The target is the ribosomal protein S18 acetylase RimI from Cruoricaptor ignavus.

Target sequence: MDFQKVKPENPALILEIFSAYSKTFPEEERRDEAQFSAILQNEKAAVFSIQGDFENIGYIVIWKLSDFYFIEHFEVYEKFRSKGFGSKILAKISDIFPKIILESEPSHLNKIAENRIKFYEKNGFKIIDKHYLQPSYRNDNHQVLLFLMANFSTENLDEIKDEIFRTVYSKTT

Starting minibinder sequence: MEKIKLELERDENGEISLVRVILTYIDPEDGKLKVKVVIMRFRGFSEEETREFAEEIGRDILNS

Modelled complex:
């Protein structure tokens, strides 16, 4: 499987990814179409298509920050779920980007969230913040309660969150 | 005065899919009353269980 960086010049691939993305992530937890397109031109961000032998398996939205990488969104398409692709992809991502921070729904809210937390824990991630409030992608006072997770020992959690808010969510702290 | 209000959303099957926890708090920087909305995707709980859990989490957020 190969990771192909998505370029603005490939509208068919962009449409494929955004279509899946907008179905998977609730409006409160995702970028709209204009915001999504803008990250393709951001020097700190990348969208990768995850390519199998015959078809695309999923995608990842990832940010290069000062001392770590931040996964904003990661999806394995439904057709390929529960076949071990998630762990293989995450292992390959961790080889390329060794220090990763990500967001996940809190395990105590539902079974899907619990299983996703367990999946990340099996792949070397630990919860580093249980009271993480994801900033809104909109101009409103809404926030989403998530867990923040990392696959490395973290220090200065407030500085990490400030950088994520400022860089990924365009918020001042 | 600080408050917690809950708004529950249901999916097309009538199951709880989302809780909006509306928190009214006093901003320590300016002393003014502010409102924030915290979204939680509860599933698989009764309405009574969901309200209890969401209110407890809301109080933890206000006290943190």

The structures and binding effects described here may be plausible, but all are computed rather than measured.

What happens on changing the binder's Asp60 to Glu? Asp60 sits in the helix and has no lasting contact with the target. The result is a predicted gain over the starting design. Glu60 hydrogen bonds to the target's His131 and rests against it, probably because one extra methylene brings the same acidic group within reach. This mutant becomes the baseline, the best design so far and the one on which new substitutions are made.

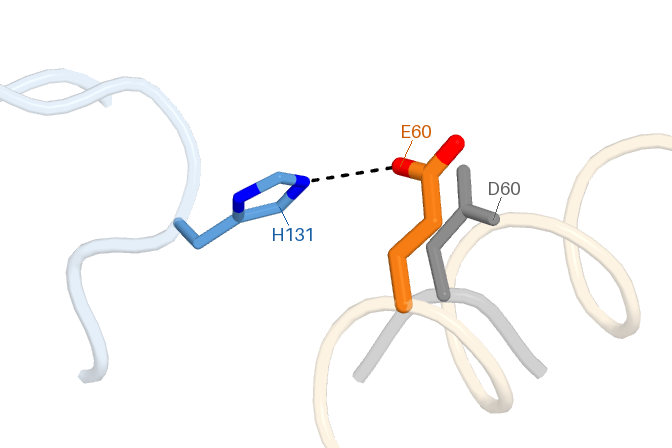
Asp60 to Glu, with the binder's old side chain in gray, its new one in orange and the target's His131 in blue. Only one of the repeated predictions is pictured each time, with dashes for its possible hydrogen bonds; the text counts only contacts that most of the models share.

How does the binder respond to Lys36 to Phe together with Phe42 to Tyr? Both lie in its third strand, where Lys36 grazes the target's Leu133, Asn141 and Gln143, and Phe42 leans on the target's Leu109. Predicted binding is much weaker, and the baseline stays. No reliable bound arrangement emerges, so there are no contacts to explain the loss, and neither substitution can be singled out.

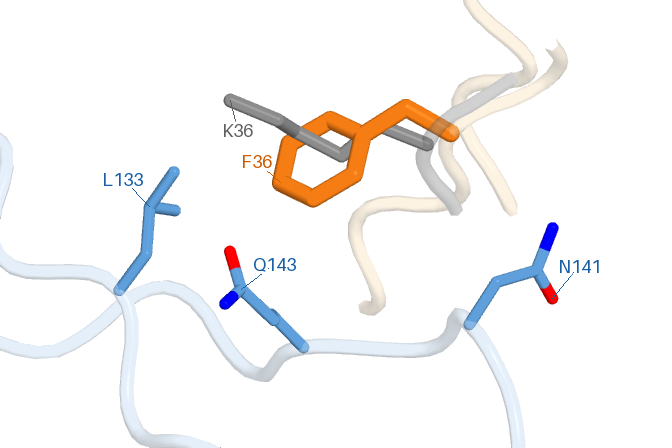
Lys36 to Phe, with the target's Leu133, Asn141 and Gln143.

What about Lys36 to Gln, paired with Glu60 to Ala? Lys36 only skims the target, whereas Glu60 holds the hydrogen bond to the target's His131. The pair is predicted to be harmful and is dropped. Gln36 gains a hydrogen bond to the target's Gln143, and the binder's Phe53 settles against the target's His108 and Leu109, but Ala60 has no stable partner. Losing the His131 interaction is a likely cause, though the two substitutions are not separated here.

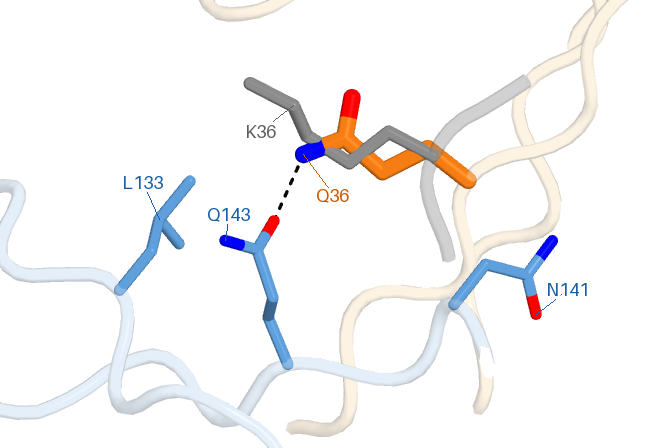
Lys36 to Gln beside the target's Leu133, Asn141 and Gln143.

What comes of combining Val37 to Ile with Ile61 to Val? In the third strand, Val37 forms backbone hydrogen bonds with the target's Asn141 and Gln143 and touches its His142. In the helix, Ile61 lies against the target's Leu133. Predicted affinity is about the same, so the baseline stands. Ile37 keeps the old contacts and adds packing against Asn141, while Val61 hardly reaches Leu133 and the binder's Ile39 leaves the target's Glu28. Small gains and losses may cancel.

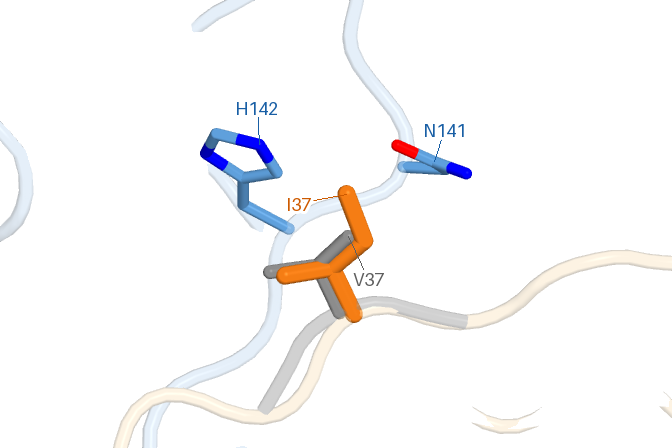
Val37 to Ile, with the target's Asn141 and His142.

What does Arg43 to Gly do in the loop after the third strand? Arg43 pairs its backbone with that of the target's Leu109 and rests on the target's Asn110. Predicted affinity increases, and Gly43 joins the baseline. The backbone hydrogen bond survives, but the Asn110 contact goes, as does packing by the binder's Val38 and Glu60 on the target's Leu145 and His131, respectively. These contacts do not explain the gain. Glycine allows backbone angles that other residues find costly, which might ease strain in the loop.

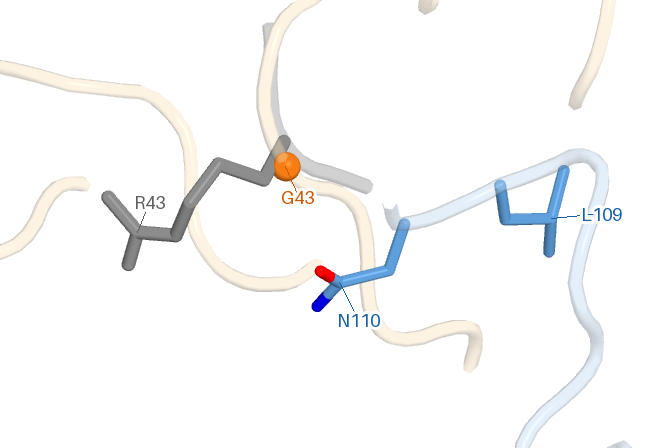
Arg43 to Gly next to the target's Leu109 and Asn110.

In the same loop, how does Phe45 to His fare? The phenylalanine lies against the target's Leu109. The predicted effect is negative, and the mutant is set aside. His45 trades that contact for a hydrogen bond to the backbone of the target's His108, while the binder's Val38, Ile39 and Arg41 pick up contacts elsewhere. The polar bond may be poor compensation for uncovering the leucine, or the ring may sit awkwardly in this loop.

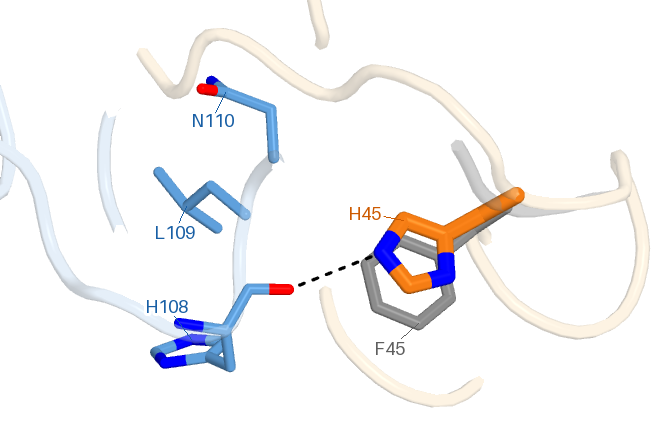
Phe45 to His, with the target's His108, Leu109 and Asn110.

What if Val37 to Lys comes with Glu60 to Thr? Val37 is bonded through its backbone to the target's Asn141 and Gln143, and Glu60 hydrogen bonds to the target's His131. This gives a predicted loss, and neither substitution is kept. Lys37 lies along the target's Asn141 and His142 but retains only the backbone bond to Gln143. Thr60 touches His131 without bonding to it. Each position gives up a hydrogen bond, so either could be responsible.

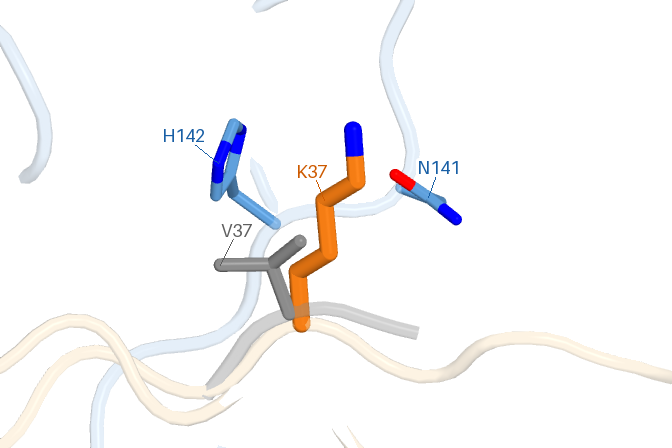
Val37 to Lys beside the target's Asn141 and His142.

What follows from Val38 to Tyr? In the baseline, this third-strand valine sits against the target's Leu133. Predicted affinity decreases sharply, so valine stays. The mutant cannot be placed on the target with confidence, which leaves the reason uncertain. A large phenol ring may not fit where a compact side chain lets the binder's strand lie close to the target.

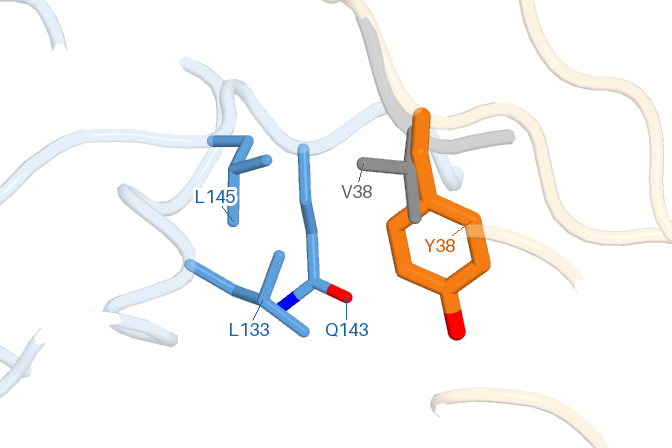
Val38 to Tyr, with the target's Leu133, Gln143 and Leu145.

Does Ser64 to Gln make a difference? Ser64 is the binder's C-terminal residue and has no persistent contact with the target. The substitution is predicted to be harmless but brings no clear benefit, and it is not adopted. Gln64 reaches the target's His131, and the binder's Val38 regains the target's Leu145. Chain ends are often mobile, so a contact made there may be worth little.

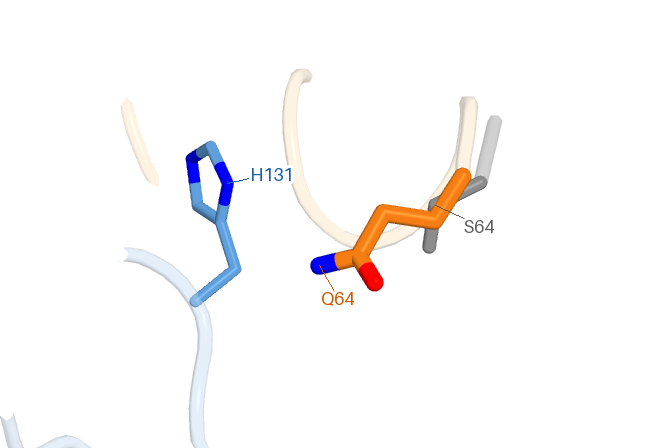
Ser64 to Gln near the target's His131.

What is the effect of Ile39 to Val? This third-strand isoleucine presses on the target's Glu28 and Val144, and its backbone pairs with the target's Gln143 and Leu145. There is a large predicted loss, and isoleucine is retained. Val39 keeps the backbone bonds and the Val144 contact but no longer reaches Glu28, while the binder's Glu60 again rests on the target's His131. The shorter side chain may leave space unfilled. Glu28 alone is an unlikely explanation, since the Ile37 and Val61 mutant loses that contact at no evident cost.

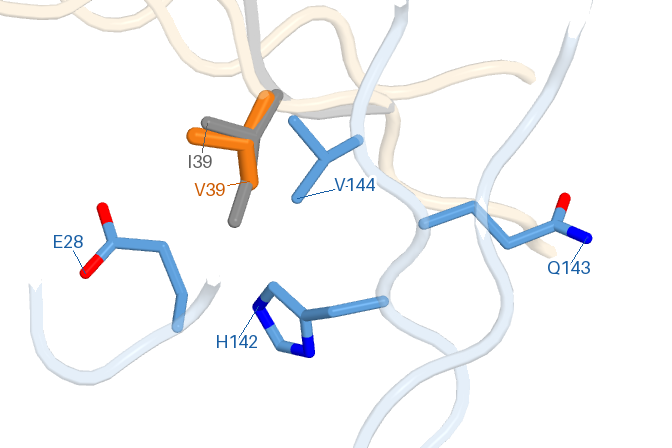
Ile39 to Val among the target's Glu28, His142, Gln143 and Val144.

How do Phe45 to Lys and Ser64 to Gln behave together? Phe45 covers the target's Leu109, and Ser64 has no regular partner. Predicted binding is stronger, and both substitutions enter the baseline. Lys45 still lies on Leu109, presumably through its methylene chain, while Gln64 just brushes the target's His131. The binder's Val38 recovers the target's Leu145, Ile39 shifts from the target's Glu28 to its His142, and Arg41 regains a backbone hydrogen bond to the target's Asn110. Because Gln64 alone changes little, Lys45 probably supplies the gain, perhaps as a flexible chain that lets the strand settle.

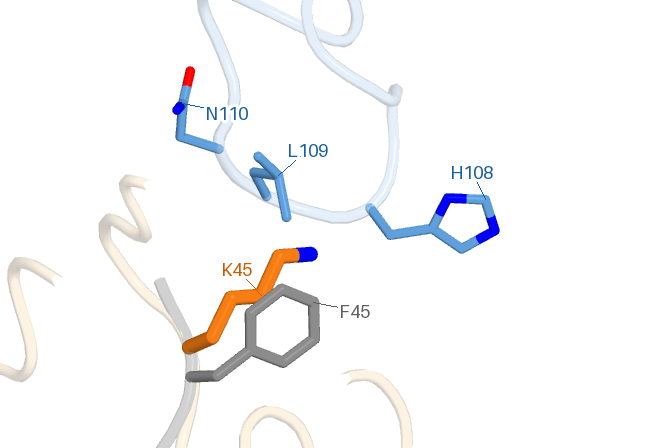
Phe45 to Lys, with the target's His108, Leu109 and Asn110.

What happens in the helix with Ile57 to Asp? Ile57 makes a hydrophobic contact with the target's Leu145. The predicted effect is roughly neutral, and the baseline is unchanged. Asp57 still touches Leu145 and hydrogen bonds to the target's His108, whose backbone also bonds to the binder's Lys45. Meanwhile the binder's Met40 and Phe53 leave the target's Leu109, and Phe53 also leaves Leu145. New polar bonds seem to balance lost packing.

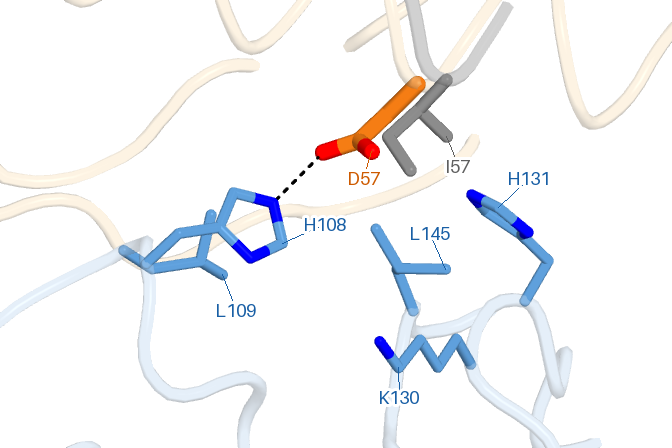
Ile57 to Asp, with the target's His108, Leu109, Lys130, His131 and Leu145.

How does the third strand take Lys36 to Pro? The lysine makes only glancing contact with the target's Leu133, Asn141 and Gln143. Predicted binding hardly changes, and proline is not carried forward. Pro36 lightly touches Asn141 and Gln143. Proline often disrupts strands because it lacks an amide hydrogen, but here the neighboring Val35 and Val37 make the backbone bonds to the target, which may explain the tolerance.

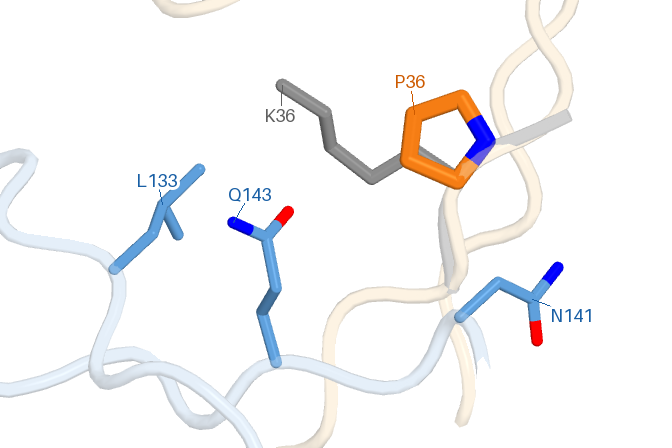
Lys36 to Pro beside the target's Leu133, Asn141 and Gln143.

And if Lys36 to Pro is accompanied by Thr50 to Val? Lys36 is at the fringe of the interface, and Thr50, in the helix, does not consistently meet the target. The pair is predicted to be harmless, with no advantage over the baseline, which stays. Pro36 again grazes the target's Asn141 and Gln143, and Val50 finds no lasting contact. Neither side chain appears to contribute much to the interface.

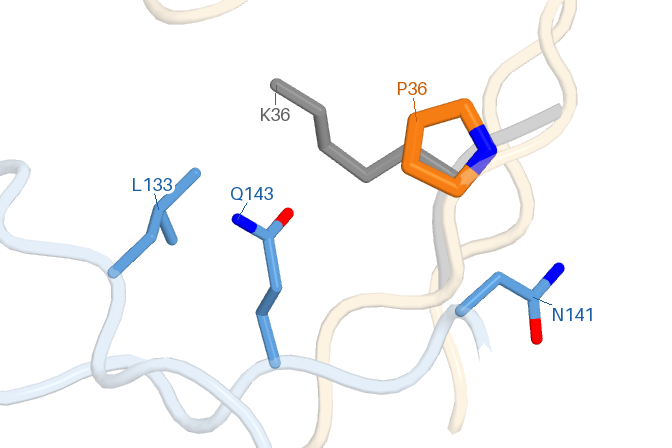
Lys36 to Pro in the double mutant, with the target's Leu133, Asn141 and Gln143.

What does Lys45 to Tyr bring? In the baseline, this loop lysine rests on the target's Leu109. Predicted affinity decreases, so lysine remains. Tyr45 touches the target's Leu109 and Lys111 and bonds to the backbone of its His108. The binder's Gly43 also bonds to Lys111, and its Arg20 and Ile39 engage the target's Glu28. However, the contacts that the binder's Val38, Ile39 and Arg41 gained alongside Lys45 disappear. The ring may shift the binder into a less favorable position despite the new interactions.

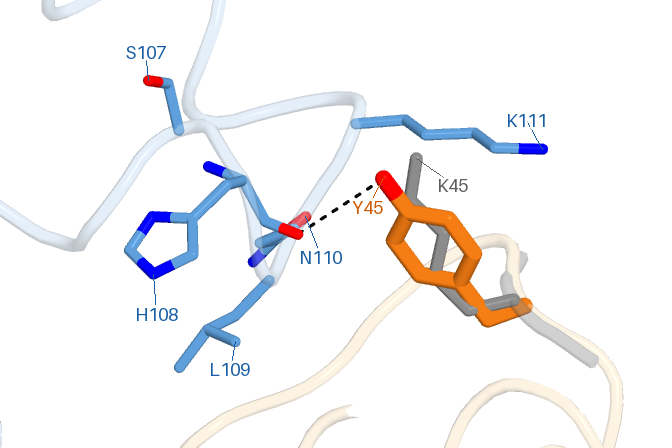
Lys45 to Tyr along the target's Ser107, His108, Leu109, Asn110 and Lys111.

What is the outcome of Arg41 to Pro? From the third strand, Arg41 forms salt bridges with the target's Glu28 and Glu29, lies against its Pro26 and makes a backbone hydrogen bond to its Asn110. The predicted effect is strongly negative, and arginine is kept. Pro41 merely skims the target's Glu29, Glu105, Leu109 and Asn110, and the binder's Lys45 and Phe53 lose packing too. Proline removes both the positive charge facing an acidic patch and the backbone amide hydrogen, and both losses may matter.

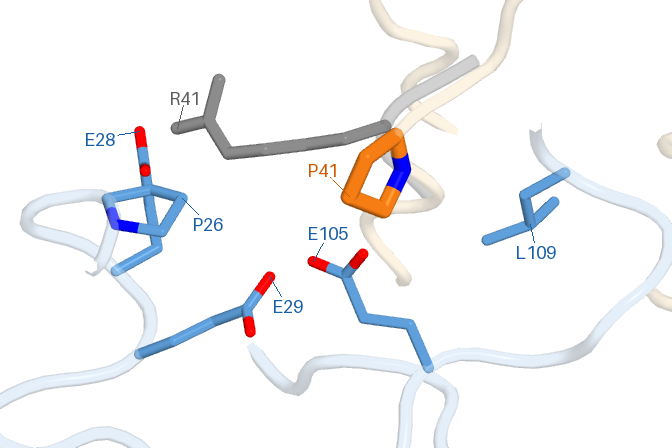
Arg41 to Pro, with the target's Pro26, Glu28, Glu29, Glu105 and Leu109.

How does Val38 to Ser turn out? Val38 now contacts both Leu133 and Leu145 of the target. The substitution is predicted to be very harmful and is discarded. No dependable model of the complex results, but serine is probably too small and polar to cover the leucines. Taken with the tyrosine mutant, this suggests a need for a compact hydrophobic side chain.

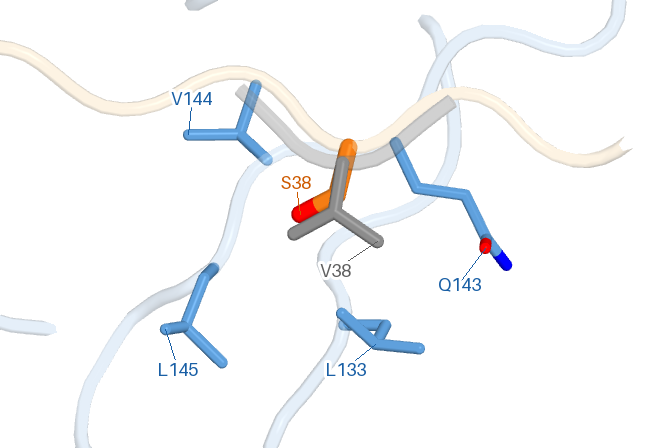
Val38 to Ser beside the target's Leu133, Gln143, Val144 and Leu145.

What results from Ile39 to Tyr? In the baseline, Ile39 sits against the target's His142 and Val144, with backbone bonds to its Gln143 and Leu145. Predicted binding is weaker, and the baseline holds. Tyr39 preserves the backbone bonds and the Val144 contact, but exchanges His142 for the target's Glu29 and Gln143. Since the smaller valine also loses, isoleucine's size and shape seem to suit this site.

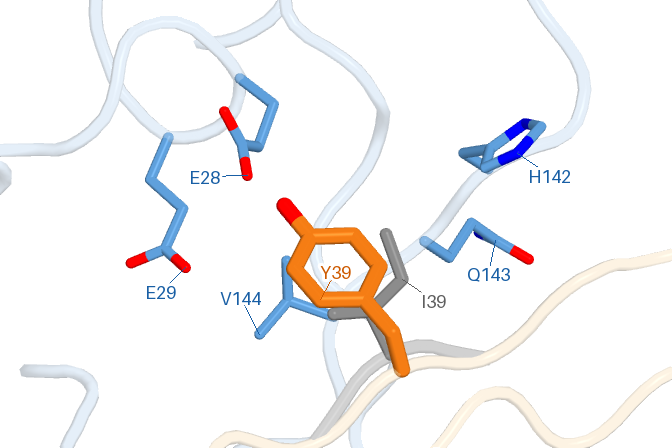
Ile39 to Tyr among the target's Glu28, Glu29, His142, Gln143 and Val144.

Which design comes out best overall? It carries Arg43 to Gly, Phe45 to Lys, Asp60 to Glu and Ser64 to Gln. Its predicted binding is much stronger than that of the starting design, and its interface is modelled with confidence.

Final sequence: MEKIKLELERDENGEISLVRVILTYIDPEDGKLKVKVVIMRFGGKSEEETREFAEEIGREILNQ

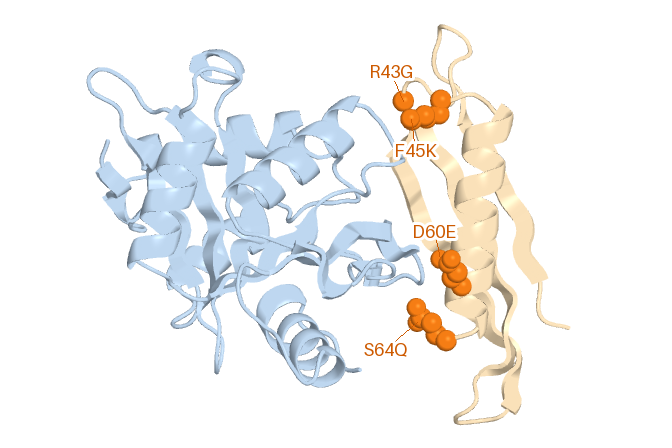
The whole final complex, with the target in pale blue, the binder in pale orange and the side chains that differ from the start as orange spheres.

So what does this target want from a binder? The predictions favor a strand whose backbone, at binder positions 35, 37 and 39, bonds to the target's Asn141, Gln143 and Leu145. Along it they favor a compact hydrophobic Val38 against the target's Leu133 and Leu145, Ile39 against its His142 and Val144, and a positive Arg41 facing its Glu28 and Glu29.

The binder's Met40, Phe42 and Phe53 gather around the target's Leu109, and in the adjoining binder loop the predictions prefer glycine at 43 and lysine at 45. From the helix, Ile57 and Ile61 meet the target's Leu145 and Leu133 but appear more tolerant, while position 60 does best with a glutamate long enough to bond to the target's His131. Binder positions 36, 50 and 64 seem to allow some freedom.

The predictions argue against bulky or polar residues at binder position 38, a shorter or aromatic side chain at 39, proline at 41 and rings at 45. Added contacts alone do not ensure a predicted gain, especially when they come at the expense of those along the strand.